# Designing a minibinder for a gammaproteobacterial lipoprotein

The target is a membrane lipoprotein lipid attachment site-containing protein from Gammaproteobacteria.

Target sequence: MKKIFLVSIMLLLTACSGSPSEGDIEDQVTEKLLGDGGDEYFEIDNFEKTNGFDKDDRTYIADVKYDVVFKKSLKEIAKEMEKEAKNSGSPFGAAGAGFGVMALSMEYGNFKEGHTVTKEEKIKLIKTENGWRISE

Starting binder: SFFFFFLPFMSKKEILKAAKAFFKGLEKEAKDNPKLEEKHRKLIQLMSFIINLLESELESKEEEEN

Computed backbone of the complex, before any changes:
Amino acid sequence: MKKIFLVSIMLLLTACSGSPSEGDIEDQVTEKLLGDGGDEYFEIDNFEKTNGFDKDDRTYIADVKYDVVFKKSLKEIAKEMEKEAKNSGSPFGAAGAGFGVMALSMEYGNFKEGHTVTKEEKIKLIKTENGWRISE
Amino acid sequence: SFFFFFLPFMSKKEILKAAKAFFKGLEKEAKDNPKLEEKHRKLIQLMSFIINLLESELESKEEEEN
């Protein structure tokens, strides 16, 4: 019989230790950026916690570095935004789509599929009943 | 189109702020009416990805300046 049960017990005990794991931080950053279906448009690669410190018993500050890889070009995203704005039929949607694509273009330029942006940020996490959670 | 006359005078931050304001209007329409929720769903998803990414970028730069 394998010792999987003992490892599971030790993991539960370490859940009380007091700092978030790199994997927990990566999962929450990924969820924040990708949300529902964002993985069709970009992905998070090479995630690394480069530093971390306890600000207090309930607050952790993580320095992170990761790559955002665009899976579609600016032109493809703009075309999809235009299509969905037409299907939506909302003036808010049409204006928002236009400004959204323009903001994306101003930030990243006329990028192509595979374009990669490296990000470095400080992530604040708060200890809750459900574990560590990103706080903004 | 009249958008061309406004764009040369707007910063990245102002353009993103406008996108966010229109996105909130779109979300409110969807929240208030189930038929519109279905019609707007894909556009809301697309806009949310873009806004989330761009907000993250601006927040990082503002922290460096302060």

No binder here was made or tested; all structures and binding effects are predictions.

## F22N+E29Q+F49N+L54T

Variant F22N+E29Q+F49N+L54T has a predicted affinity similar to that of the reference, the best design so far, which remains the starting binder. N49 gives up much of phenylalanine's packing but hydrogen-bonds to the target's backbone at L33 and L34, perhaps compensating. Q29 keeps the hydrogen bond to target S90, while N22 and T54 lose target F99 and Y108, respectively.

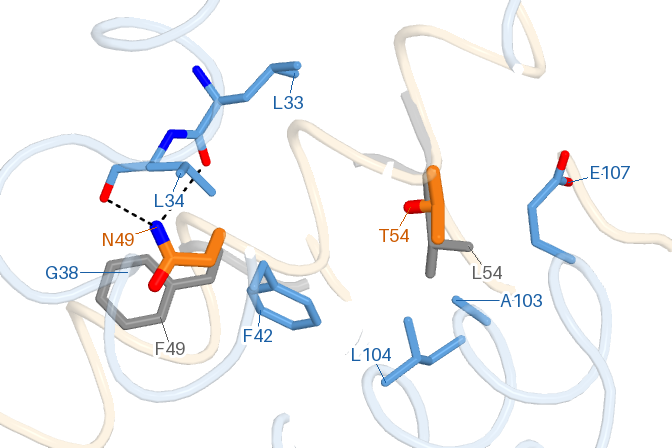
F49N and L54T near target L33, L34, F42 and L104, with old side chains gray, new ones orange and target residues blue. Dashes in these pictures mark polar contacts in a single prediction; the description keeps to bonds found in a majority of the models.

## M10F+E29L+L46P+E63T

With M10F+E29L+L46P+E63T, the binder is predicted to bind far less tightly. F10 loses target F99, and L29 cannot hydrogen-bond to target S90. P46 loses target E80 and E84 and, lacking a backbone NH, may distort the binder's second helix.

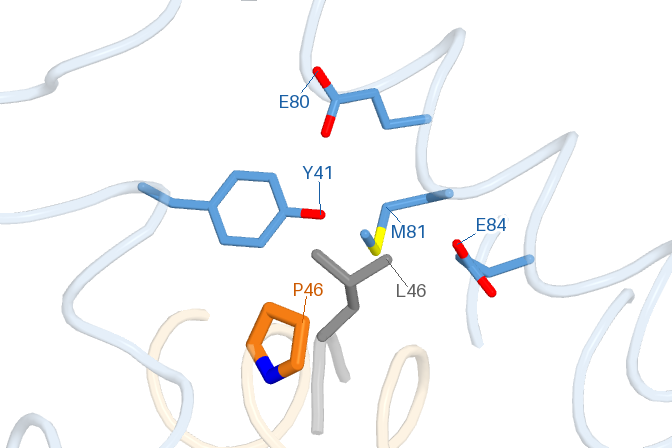
L46P beside target Y41, E80, M81 and E84.

## E29Y+M47N+L54A+E57W

Under E29Y+M47N+L54A+E57W, the modelled interaction is strongly disfavored. W57 abandons the salt bridge to target K119 and hydrogen bond to Y108, settling against target V29, K32 and L33. Polar N47 only grazes the target's M81 and G96, where methionine packed, and small A54 loses target E107 and Y108.

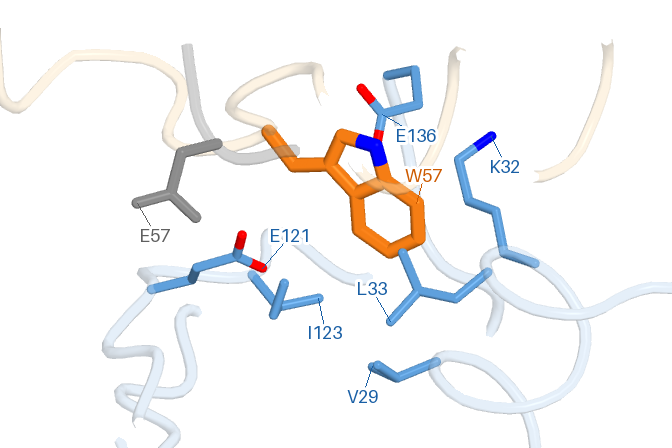
E57W near target V29, K32 and L33, with the old binder overlaid on the new pose.

## L7R+I15Q+L43Y+K61I

L7R+I15Q+L43Y+K61I is predicted to be very unfavorable for binding. Isoleucine 15 lies against the target's nonpolar F99, M102, A103 and M106; polar Q15 keeps only M106. I61 forfeits the salt bridge to target E107. Y43 adds hydrogen bonds to the target backbone, but new contacts do not guarantee improvement.

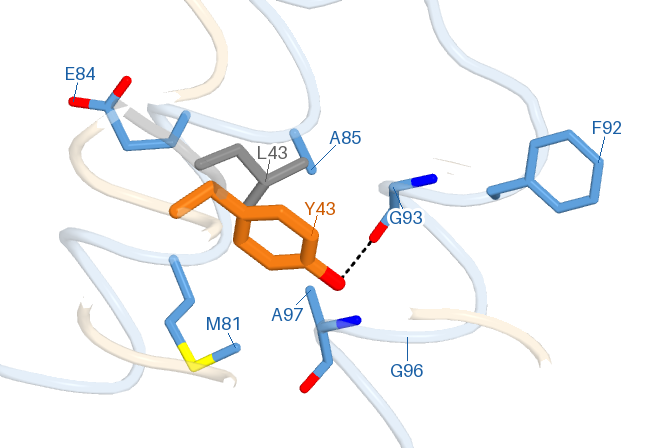
L43Y among target M81, E84, G93 and A97.

## H40T+K42W+L43N+L53I

Variant H40T+K42W+L43N+L53I has a much lower computed affinity than the reference. T40 loses the hydrogen bond to target S88, and N43 loses target A85 and G93. W42 still rests on target E84, while I53 trades target V68 and F70 for L33. No single replacement can be blamed.

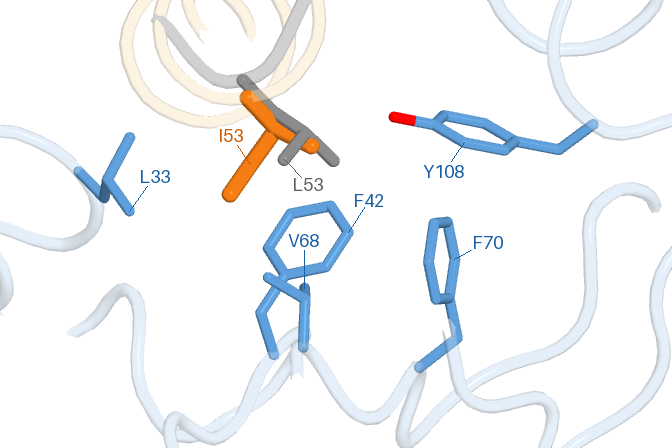
L53I among target L33, F42, V68, F70 and Y108.

## E29R+L43S+L54Q+E59Q

With E29R+L43S+L54Q+E59Q, the binder is expected to bind much more weakly. Its placement is too uncertain for new contacts to be read. Making both leucines polar plausibly weakens packing around target A85 and L104.

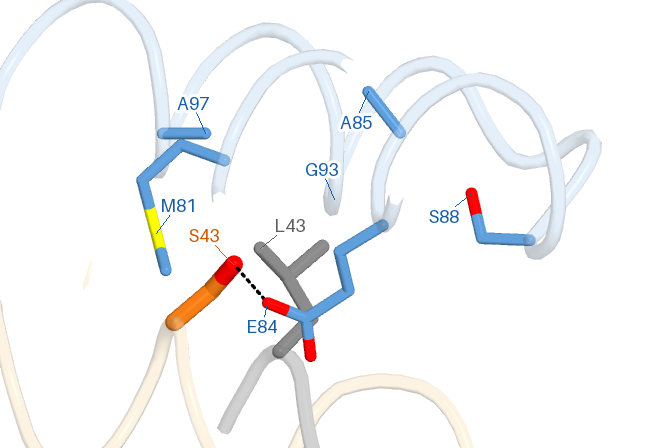
L43S with target E84, A85 and G93.

## I15A+A18M+I50V+L53I

Under I15A+A18M+I50V+L53I, the predicted interaction is favored, and this candidate becomes the reference. A15 retains target M102 and A103, the longer M18 lies on target F99, and V50 keeps isoleucine's partners. I53 again meets target L33, F42 and Y108, so it probably did not cause the earlier drop. All four remain nonpolar, suggesting a better fit rather than new chemistry.

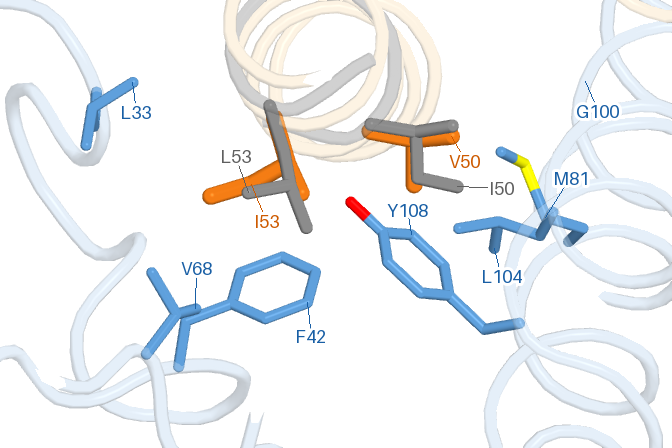
L53I and I50V against target L33, F42, M81, L104 and Y108.

## M47R+F49N+I53M+K61E

M47R+F49N+I53M+K61E is expected to be very unfavorable for binding. Charged R47 makes no lasting contact where methionine met target M81 and G96. E61 turns attraction to target E107 into likely repulsion. M53 adds target V68, but N49 lacks the backbone hydrogen bonds it formed when previously tolerated.

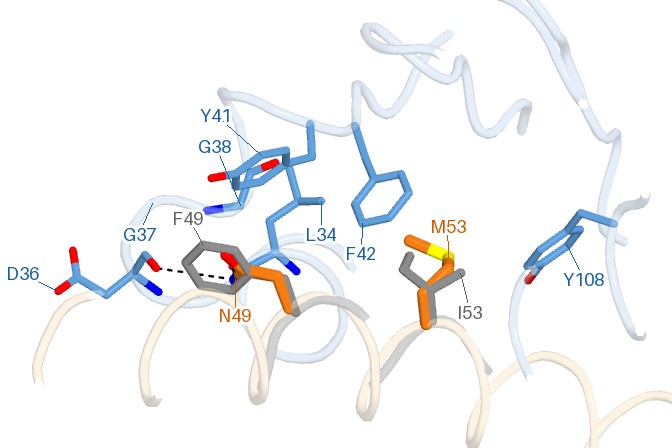
F49N and I53M near target G38, Y41, F42 and Y108.

## M10Y+K12R+M18V+K61E

Variant M10Y+K12R+M18V+K61E has a lower predicted affinity than the reference. Y10 and V18 still touch target F99, and R12 preserves its salt bridge to target E107. The clearest change is E61, again placing a negative charge beside that same glutamate.

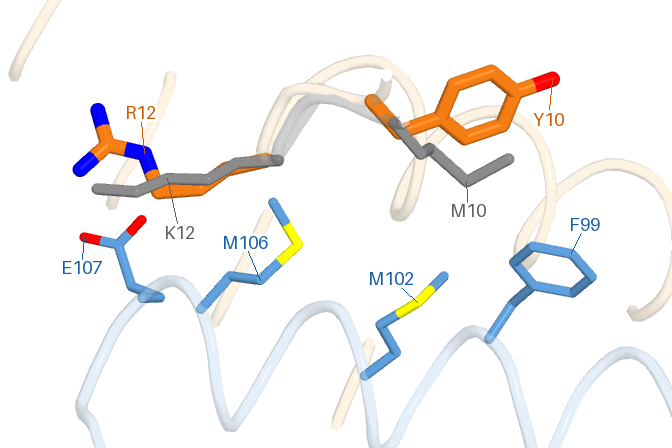
K12R and M10Y near target F99, M106 and E107.

## L26S+H40Y+L43E+E63Q

With L26S+H40Y+L43E+E63Q, the binder is predicted to bind about as tightly, and the reference stands. E43 takes over the hydrogen bond to target S88 from binder H40, while S26 takes over target S90 from binder E29. Q63 bonds to the target's K122 backbone. These polar contacts may offset the lost leucine packing.

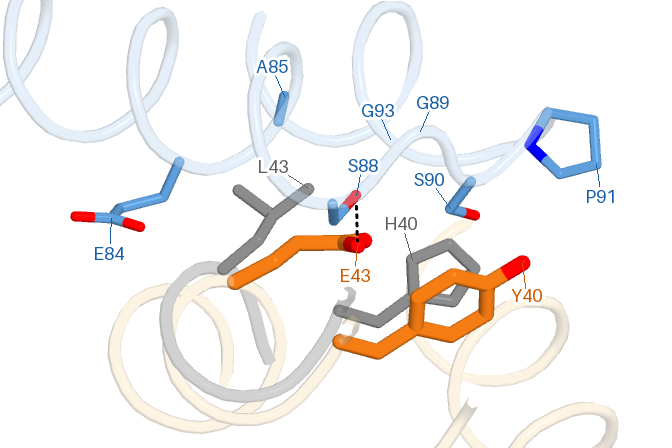
L43E and H40Y near target E84, S88 and S90.

## F3L+L26Y+I53L+E63I

Under F3L+L26Y+I53L+E63I, the computed interaction is disfavored. L53 regains target V68 and F70 but loses L33, and binder H40 loses its hydrogen bond to target S88. Y26 and I63 broaden their packing, and position 3 stays disengaged, so the contacts give no clear explanation.

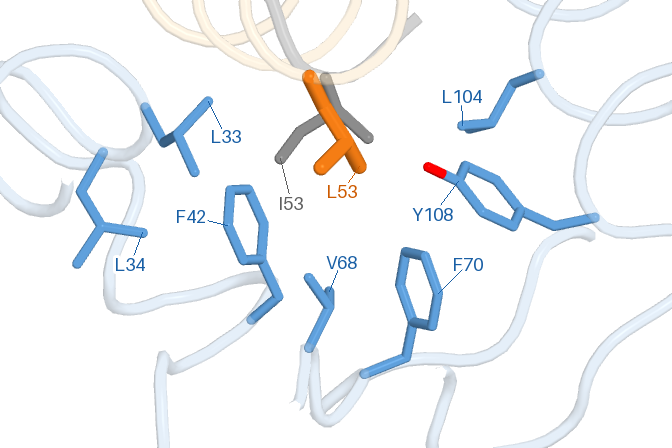
I53L among target L33, F42, V68 and F70.

## L26V+Q45R+V50L+S56A

L26V+Q45R+V50L+S56A is predicted to be unfavorable for binding. R45 gains a salt bridge to target D36, but A56 loses serine's hydrogen bonds to target K119. The larger L50 leaves target G100 for F42 and I77, perhaps fitting less well, and V26 moves from target G93 to F92.

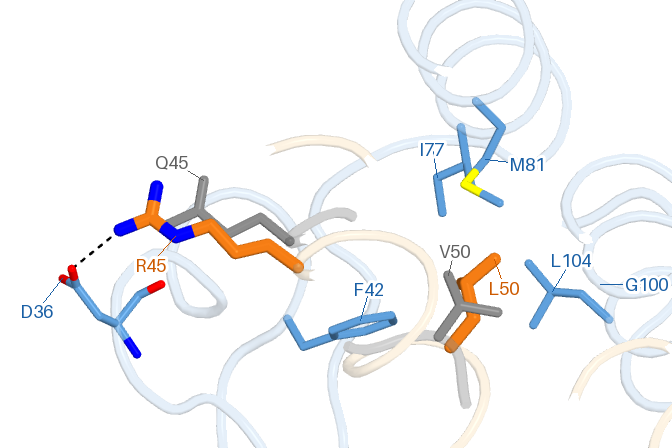
V50L and Q45R near target D36, F42, I77 and G100.

## L7R+K12P+A19M+L46I

Variant L7R+K12P+A19M+L46I has a higher predicted affinity and becomes the reference. M19 covers target G100 as well as F99, plausibly filling space left by the glycine. I46 keeps target Y41 and M81. R7 disengages and P12 gives up the salt bridge to target E107, so neither old contact seems essential. Proline is also easier to accommodate near a helix's start.

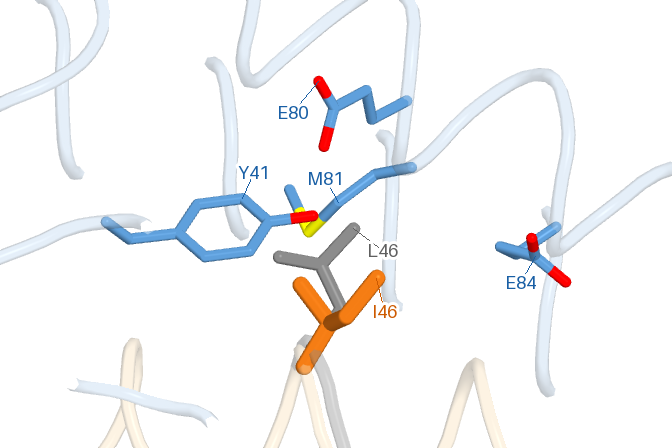
L46I beside target Y41, E80, M81 and E84.

## L54V+E57M+L58K+K61Q

With L54V+E57M+L58K+K61Q, the binder is expected to bind far less tightly. Uncharged M57 and Q61 lose the salt bridges to target K119 and E107, respectively. K58 only brushes target E107 and offers no substitute, while the shorter V54 no longer reaches it.

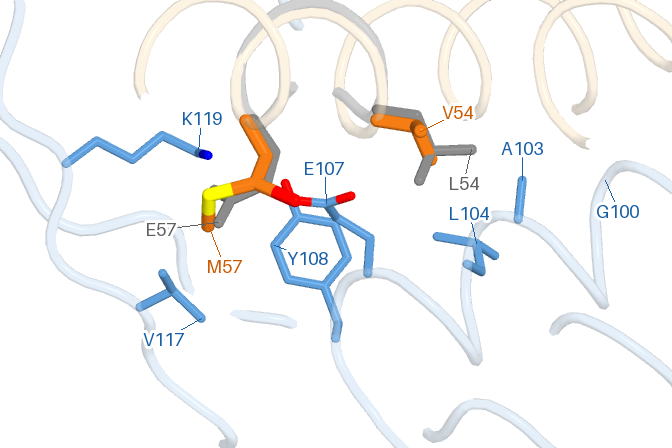
E57M and L54V near target L104, E107, Y108 and K119.

## L16F+L26Q+M47S+L54W

Under L16F+L26Q+M47S+L54W, the predicted interaction is strongly disfavored. W54 loses target A103 and L104, suggesting its ring is too bulky for this site. S47 loses target G96, and binder S56 loses its hydrogen bonds to target K119. Contacts at positions 16 and 26 are unchanged.

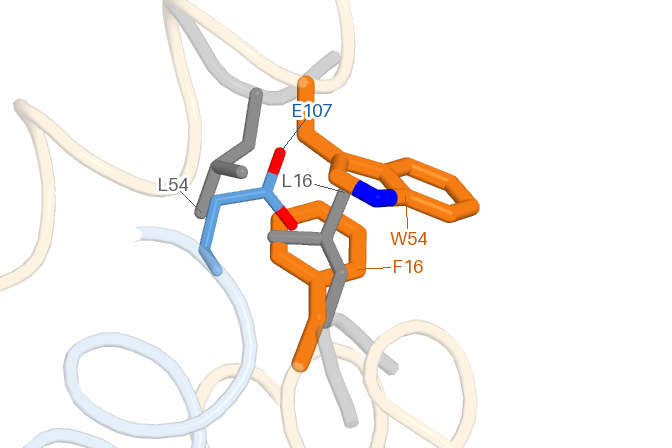
L54W and L16F with target E107, the old binder overlaid on the new pose.

## M18V+I53F+L54Q+S60T

M18V+I53F+L54Q+S60T is computed to be very unfavorable for binding. Q54 hydrogen-bonds to the target's A103 backbone but leaves its hydrophobic L104. F53 trades target Y108 for V68, and T60 loses the hydrogen bond to target K119. V18 still touches target F99.

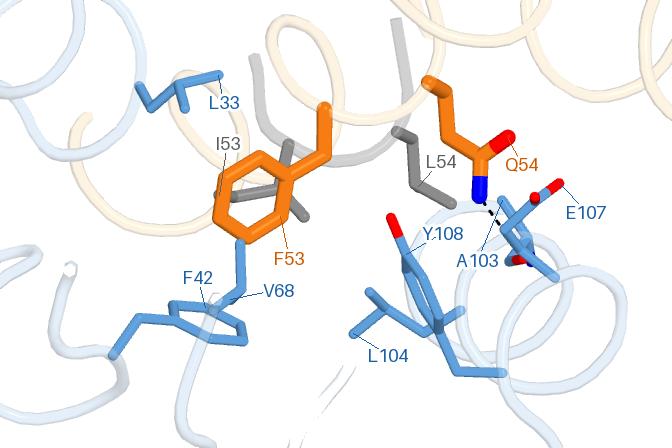
I53F and L54Q near target V68, A103, L104 and Y108.

## What the predictions favor

The best design carries L7R+K12P+I15A+A18M+A19M+L46I+I50V+L53I. It is predicted to bind better than the starting binder, with a confidently modelled interface.

Final sequence: SFFFFFRPFMSPKEALKMMKAFFKGLEKEAKDNPKLEEKHRKLIQIMSFVINILESELESKEEEEN

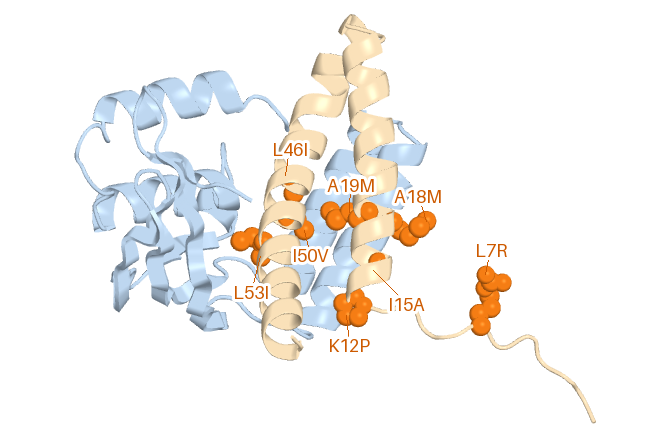
The final complex, with the target pale blue, the binder pale orange and replaced side chains as orange spheres.

Because replacements came in groups, preferences at single positions are inferences. The predictions favor nonpolar cover for the target helix running from F92 to Y108: binder A15 on M102 and A103, and M18, M19 and F22 around F99. The binder's second helix does best with moderately sized hydrophobic residues, namely I46, M47, V50, I53 and L54, against target Y41, G96, L104, L33 and A103, respectively.

Around this core, the predictions favor binder K61 opposite target E107, and binder S56, E57 and S60 around target K119. Polar residues at binder positions 26, 43 and 49 appear tolerable when they find suitable hydrogen bonds, as does threonine at 54.

The changes to avoid in the binder are proline at 46, polar or charged residues at 47, larger side chains at 53, tryptophan or glutamine at 54, and loss of the charges at 57 and 61.